Student: What surface does this antibody Fv cover on its target, the CRISPR-associated endoribonuclease Cas2 from a Planctomycetaceae bacterium?
The target sequence: MSVWIAAYDIADDKRRSRVASVLLRLGQRIQDSVFVLHLEPEDLPALRLELGAELARDDLFDLYPVDQRGHRSQWRWQRPIDEYNPVIDLD
The starting design: VH: EVQLVESGGGLVQPGGSLRLSCAASGLTLSYYAMSWVRQAPGKGLEWVSVFYNGGQTYNADSVKGRFTISRDNSKNTLYLQMNSLRAEDTAVYYCARILLFNSFDVWGQGTTVTVSS VL: DIQMTQSPSSLSASVGDRVTITCRASQSIRKYLNWYQQKPGKAPKLLIYAASTLQSGVPSRFSGSGSGTDFTLTISSLQPEDFAIYYCQEGSYDTNTYTFGPGTKVDIK

Predicted structure:
Amino acid sequence: MSVWIAAYDIADDKRRSRVASVLLRLGQRIQDSVFVLHLEPEDLPALRLELGAELARDDLFDLYPVDQRGHRSQWRWQRPIDEYNPVIDLD
Amino acid sequence: EVQLVESGGGLVQPGGSLRLSCAASGLTLSYYAMSWVRQAPGKGLEWVSVFYNGGQTYNADSVKGRFTISRDNSKNTLYLQMNSLRAEDTAVYYCARILLFNSFDVWGQGTTVTVSS
Amino acid sequence: DIQMTQSPSSLSASVGDRVTITCRASQSIRKYLNWYQQKPGKAPKLLIYAASTLQSGVPSRFSGSGSGTDFTLTISSLQPEDFAIYYCQEGSYDTNTYTFGPGTKVDIK
């Protein structure tokens, strides 16, 4: 299991909504255009195939892996999300 | 090996309630969208309900307000709470994973619900 | 909601025949069309997703085509194990539903 951050900048409302729907199936929204995904490495080619069906030439989409050490060091200010992405308060 | 095993089916009277379970092995349910699909005797497939990884749920109009899909991540189990059951709810109920292009790529073998007086 | 139709509702064919099944959606679903095979007493099995992409482990005699509203499943040379019911299914995000076609029964004749 791998943790990924997906981020996009898509001007078209319909394409943006479809991309969000793909990502919502696979993870949790943490910002308007940012998702945390839980992907097995073997699922990545298939995800790129589905996203390619949604994205247009001028759209931006980035996918960044987060290793376990990086994940445990994260700092976040947001409302609670599911058990895979615990809230981290400022102490 | 990925397996989905449904349970909890049986004979129930109209107006009754029943809870179906789908235990997963070889996959972590909380990573995937999961669904219930049913098939009445001699009929086609009918989607019932979906639980998205992000926590959103949707129900078919035919069961809206009566059925509730839920997930217990600690038990790696999907549930379907069925209330106010009707004769037309008689079917084999399958648990399935939704993946690429919203396809149902992994299926259980089903559990039978019979609603009859 | 999206309505799905299939044609024909049933057919009879001999081993070795080329079989074609069509599926039509009431509105464009682009490539979000998936095909399943179901044998009596068994769960459905995914054959094709995204209109034309073969699922892992599915024989190459199965192929899919189409986009938008009209889709086709083809079995190039029917085998004894292919006698089953075939369903199409839309996976469009536009309606938050997952509608199956009514099925096409393929029998021995």

Tutor: It covers two helices and neighbouring strand residues. One helix carries Arg18 and Arg25, the other Ala46, Leu49, Glu50 and Glu54. Numbering runs sequentially along each chain, without an antibody scheme. All structures and effects here come from computation, not experiment.

Student: What happens with leucine in place of heavy-chain Ser30 and glutamine in place of heavy-chain Tyr31?

Tutor: The candidate ranks about the same. Leu30 reaches target Tyr84, while Gln31 keeps the tyrosine's contact with Met1 but loses His38. Neither edit is kept.

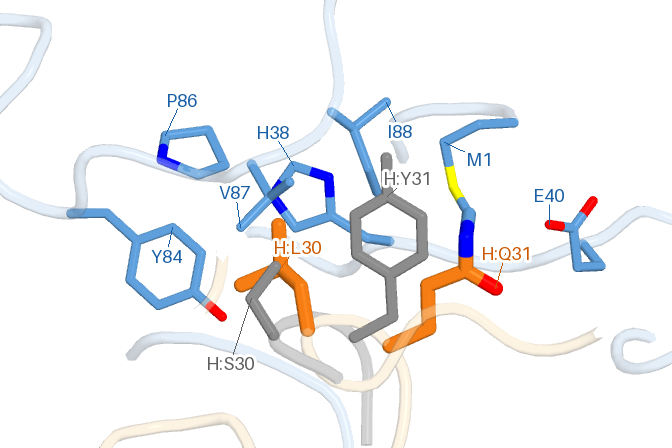
Leucine and glutamine in place of heavy-chain Ser30 and Tyr31 near Met1, His38 and Tyr84, with old side chains gray, new ones orange and target residues blue. In every panel, a dashed line is a polar contact in that particular model; the text counts only contacts that most of the models share.

Student: And aspartate in place of heavy-chain Leu100?

Tutor: Predicted affinity is far lower, and no reliable binding arrangement emerges. The leucine rests on target Ala46, a nonpolar spot probably ill suited to a charge.

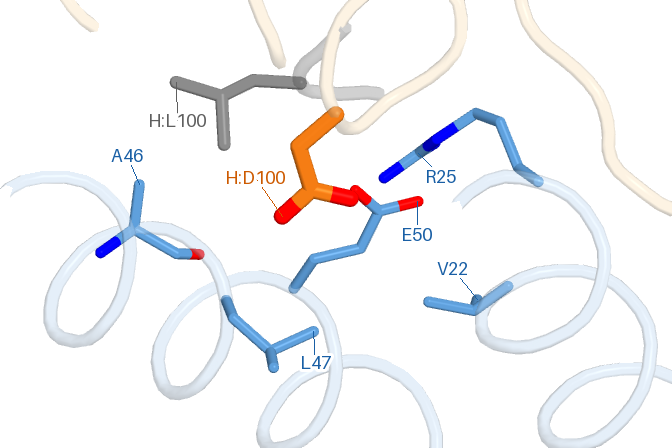
Aspartate in place of heavy-chain Leu100, overlaid on the earlier pose near Ala46, Leu47 and Glu50.

Student: What about histidine in place of heavy-chain Tyr32?

Tutor: It ranks better and becomes the working design. Tyrosine only grazes the target, whereas histidine settles against Met1, Leu26 and His38 and hydrogen-bonds to the His38 backbone. The smaller ring may fit more closely.

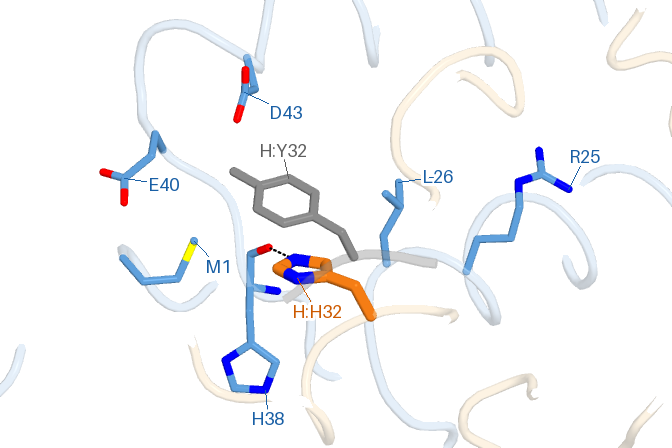
Histidine in place of heavy-chain Tyr32, beside Met1, Leu26 and His38.

Student: Suppose we put phenylalanine in place of that His32?

Tutor: The ranking holds level, so histidine stays. Phenylalanine still touches target Met1 and Leu26 but loses His38. That suggests the hydrogen bond is dispensable, and that the packing shared by both rings matters more.

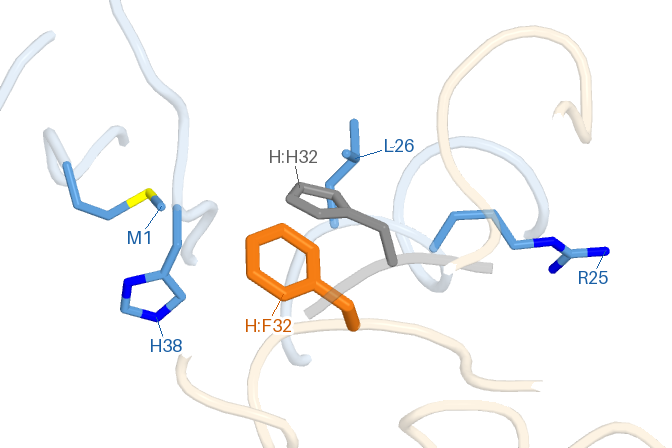
Phenylalanine in place of heavy-chain His32, near Met1, Leu26 and His38.

Student: How does phenylalanine fare in place of light-chain Tyr93?

Tutor: Predicted affinity is essentially unchanged. Without the hydroxyl, the ring's contacts spread from target Ser21 to Arg18, Val22 and Arg25, yet bring no benefit. Tyrosine remains.

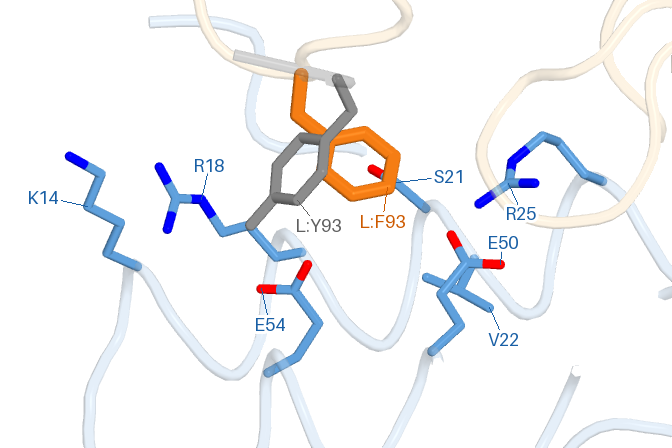
Phenylalanine in place of light-chain Tyr93, among Arg18, Ser21, Val22 and Arg25.

Student: And phenylalanine in place of heavy-chain Leu100?

Tutor: Predicted affinity is higher, and the edit joins the working design. Both side chains touch target Leu26, Asp43, Ala46 and Leu47, so the larger ring presumably fills this mostly nonpolar patch better.

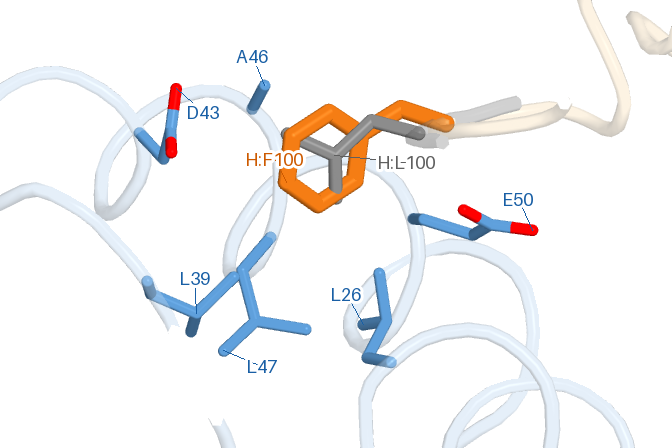
Phenylalanine in place of heavy-chain Leu100, with Leu26, Asp43, Ala46 and Leu47.

Student: What of glutamate in place of heavy-chain Tyr52, with leucine in place of heavy-chain Asn53?

Tutor: The pair ranks much as before and is set aside. Glu52 replaces a hydrogen bond and packing at target Arg25 with a salt bridge. Leu53 lies against Leu26 and Gly27 but gives up hydrogen bonds to the target backbone. Gains and losses may cancel.

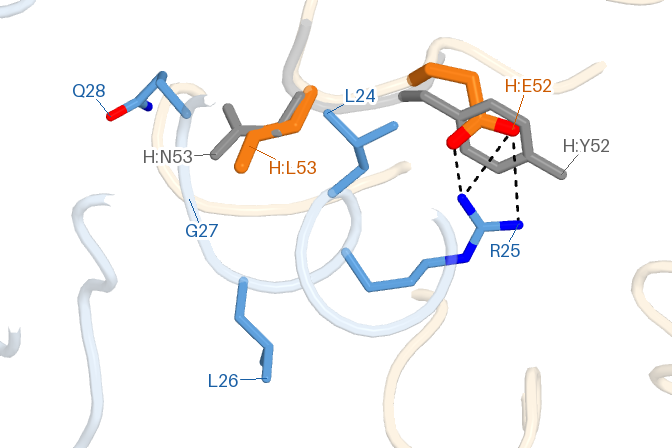
Glutamate and leucine in place of heavy-chain Tyr52 and Asn53, near Arg25, Leu26 and Gly27.

Student: Does threonine in place of heavy-chain Ile98 change anything?

Tutor: The ranking hardly moves, and isoleucine stays. Either residue merely brushes target Arg25, although hydrogen bonds rearrange nearby.

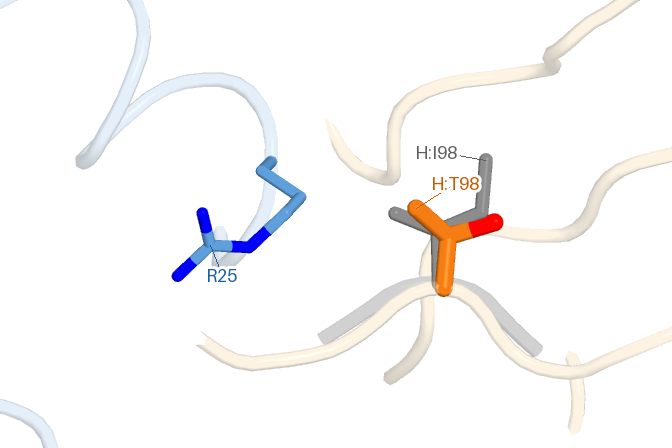
Threonine in place of heavy-chain Ile98, near Arg25.

Student: How about glutamine in place of heavy-chain Asn53 and leucine in place of heavy-chain Phe101?

Tutor: This candidate ranks far worse, with no dependable pose. In the working design, Asn53 hydrogen-bonds to the target backbone at Leu24 and Gly27, and Phe101 covers Leu49, Glu50 and Ala53. The longer amide, the missing ring or both could be responsible.

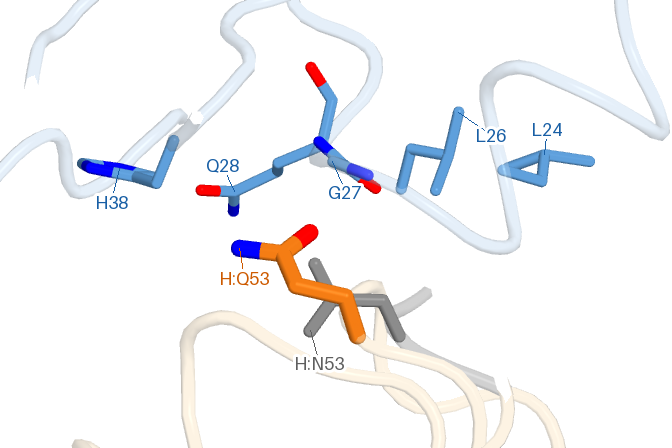
Glutamine in place of heavy-chain Asn53, near Leu24, Gly27 and Gln28.

Student: And leucine in place of heavy-chain Gly54, with asparagine in place of heavy-chain Phe100?

Tutor: Predicted affinity is much lower, and the pose is uncertain. Gly54 scarcely meets target Leu24, while Phe100 occupies the nonpolar patch. A small polar residue there plausibly hurts, as aspartate does, but Leu54 may contribute too.

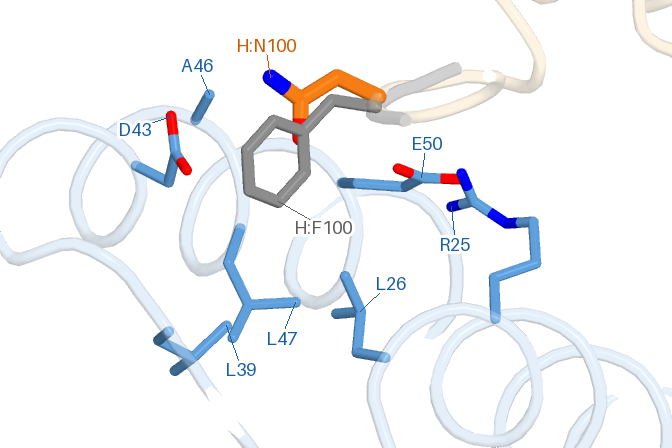
Asparagine in place of heavy-chain Phe100, near Leu26, Ala46 and Leu47.

Student: What does aspartate do in place of heavy-chain Asn53?

Tutor: It ranks far worse. The antibody shifts, Asp53 forms a salt bridge with target Arg29, and several contacts with Arg25 vanish. Asparagine's side chain can donate a hydrogen bond to a backbone carbonyl, which aspartate would repel. Since leucine is tolerated alongside Glu52, the charge seems likelier to blame than the lost bond.

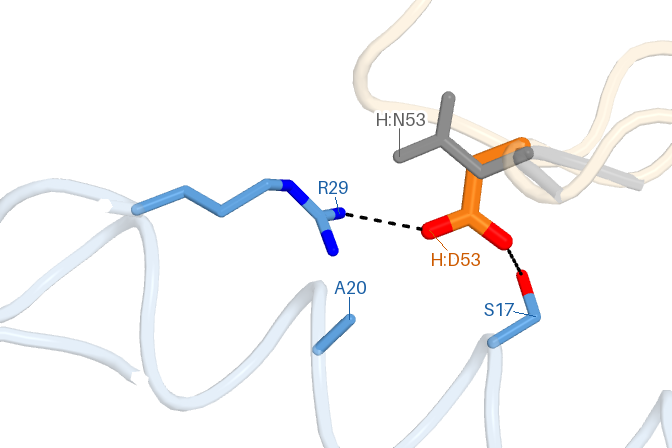
Aspartate in place of heavy-chain Asn53 near Arg29, with the old binder overlaid on the new pose.

Student: What about methionine in place of heavy-chain Tyr31 and lysine in place of light-chain Arg30?

Tutor: Together they rank worse. Met31 still touches target Met1 and His38. Lys30 retains the salt bridge to Glu54 but loses arginine's hydrogen bond to the Ala53 backbone. That loss may matter, though the edits cannot be separated.

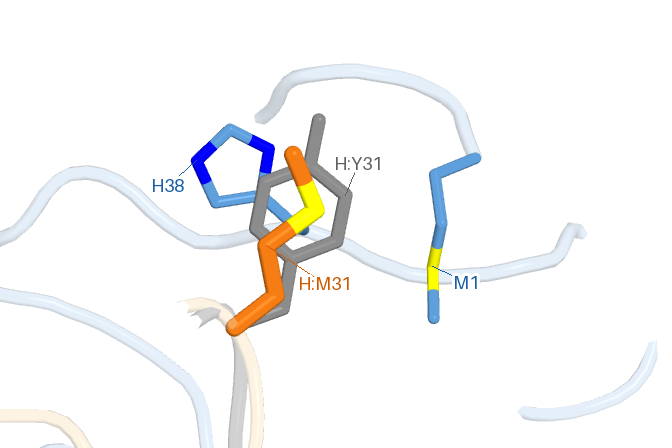
Methionine in place of heavy-chain Tyr31, beside Met1 and His38.

Student: And lysine in place of heavy-chain Leu99, with isoleucine in place of light-chain Thr53?

Tutor: Predicted affinity is higher, so both enter the working design. Position 99 trades packing on target Leu26 for a salt bridge with Asp43, and Ile53 presses against Leu49, which threonine hardly reaches. Each suits its partner's chemistry, and either could supply the gain.

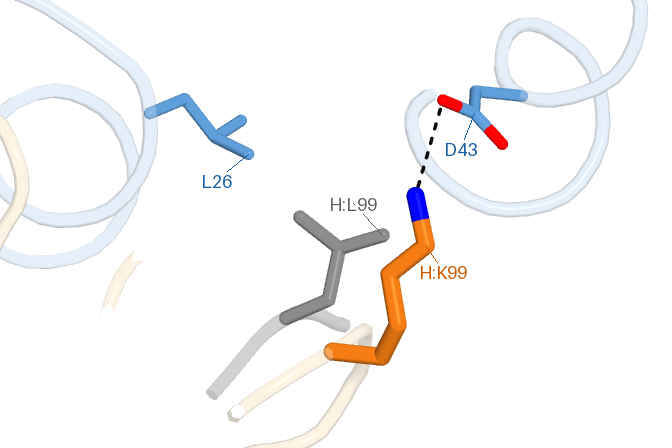
Lysine in place of heavy-chain Leu99, near Leu26 and Asp43.

Student: What follows from glycine in place of light-chain Tyr32?

Tutor: The candidate ranks far worse. Tyrosine both packs against and hydrogen-bonds to target Glu50 and Glu54, while glycine makes no lasting contact. The tyrosine appears to anchor the light chain on this acidic stretch.

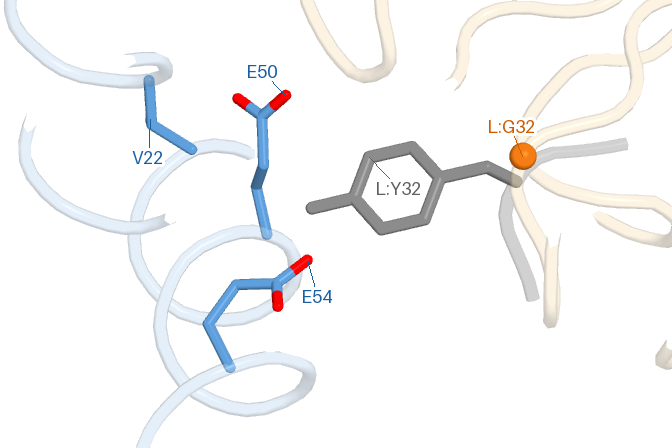
Glycine in place of light-chain Tyr32, near Glu50 and Glu54.

Student: Suppose leucine returns in place of heavy-chain Phe100?

Tutor: Predicted affinity is far lower. Leucine keeps target Asp43, Ala46 and Leu47 but now misses Leu26, and neighbouring heavy-chain Phe101 loses Ala53. With Leu99 already replaced, the ring's reach to Leu26 may count for more.

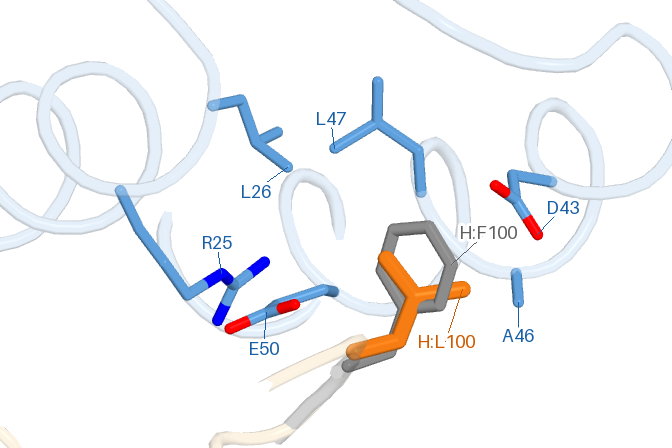
Leucine in place of heavy-chain Phe100, near Leu26, Asp43, Ala46 and Leu47.

Student: How about isoleucine in place of both heavy-chain Tyr52 and light-chain Tyr93?

Tutor: The pair ranks better and is carried forward. Ile52 keeps target Leu24 but releases Arg25. Ile93 moves from Ser21 and Val22 to Arg18 and Glu54, giving up hydrogen bonds to Arg25 and Glu50. Elsewhere, the backbone of heavy-chain Ser30 gains a bond to Gln28. These contacts do not clearly explain the improvement or show which edit drives it.

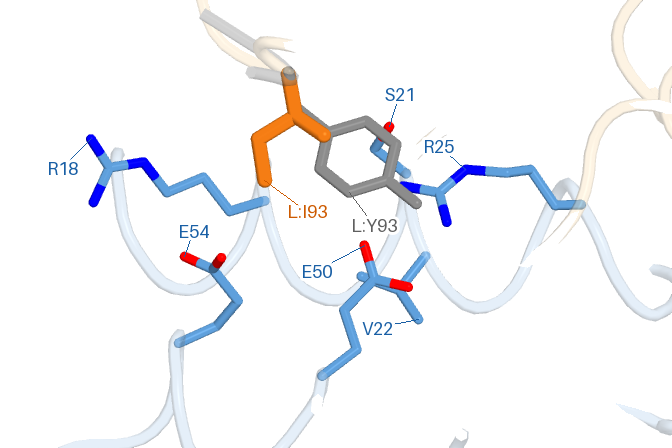
Isoleucine in place of light-chain Tyr93, near Arg18, Arg25, Glu50 and Glu54.

Student: And glutamate in place of light-chain Arg30?

Tutor: It ranks worse, so arginine stays. Arginine sits near like-charged target Arg18 but bonds to Glu54 and the Ala53 backbone. Glutamate bridges to Arg18 instead and faces Glu54's negative charge, while light-chain Tyr32 and Ile93 stop packing on Glu54. Pairing with Glu54 seems the more valuable option.

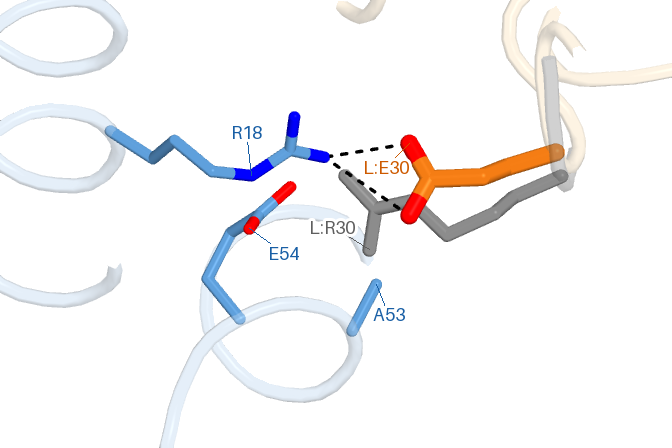
Glutamate in place of light-chain Arg30, with Arg18, Ala53 and Glu54.

Student: Which design comes out best overall?

Tutor: The one with heavy-chain His32, Ile52, Lys99 and Phe100 and light-chain Ile53 and Ile93. It ranks far better than the start, and its interface is predicted with confidence.
Its sequence: VH: EVQLVESGGGLVQPGGSLRLSCAASGLTLSYHAMSWVRQAPGKGLEWVSVFINGGQTYNADSVKGRFTISRDNSKNTLYLQMNSLRAEDTAVYYCARIKFFNSFDVWGQGTTVTVSS VL: DIQMTQSPSSLSASVGDRVTITCRASQSIRKYLNWYQQKPGKAPKLLIYAASILQSGVPSRFSGSGSGTDFTLTISSLQPEDFAIYYCQEGSIDTNTYTFGPGTKVDIK

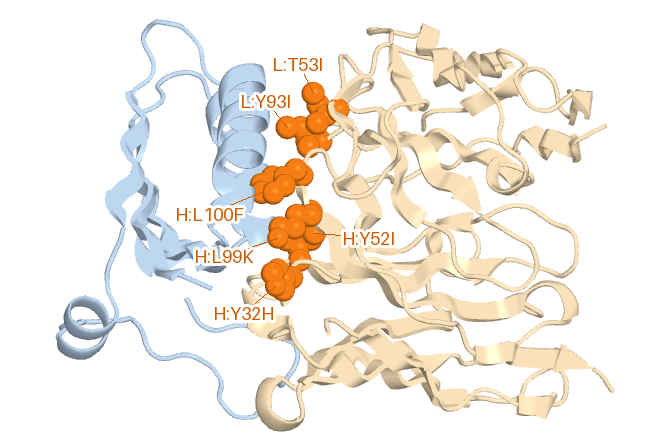
The final complex, with the target pale blue, the binder pale orange and side chains that differ from the start as orange spheres.

Student: So what does this target want from a binder?

Tutor: The predictions favor a large aromatic at heavy-chain 100, against target Leu26, Ala46 and Leu47, and tyrosine at light-chain 32, against Glu50 and Glu54. Alongside these, heavy-chain Phe101 covers Leu49, Asn102 holds Arg25, Asn53 bonds to the target backbone, and light-chain Arg30 pairs with Glu54. Histidine or phenylalanine suits heavy-chain 32, although His32 makes no steady contact in the final model. Heavy-chain Lys99 with light-chain Ile53, and heavy-chain Ile52 with light-chain Ile93, are supported only as pairs. The predictions argue against smaller or polar residues at heavy-chain 100, glycine at light-chain 32, and negative charge at heavy-chain 53 or light-chain 30, even where it creates a new salt bridge.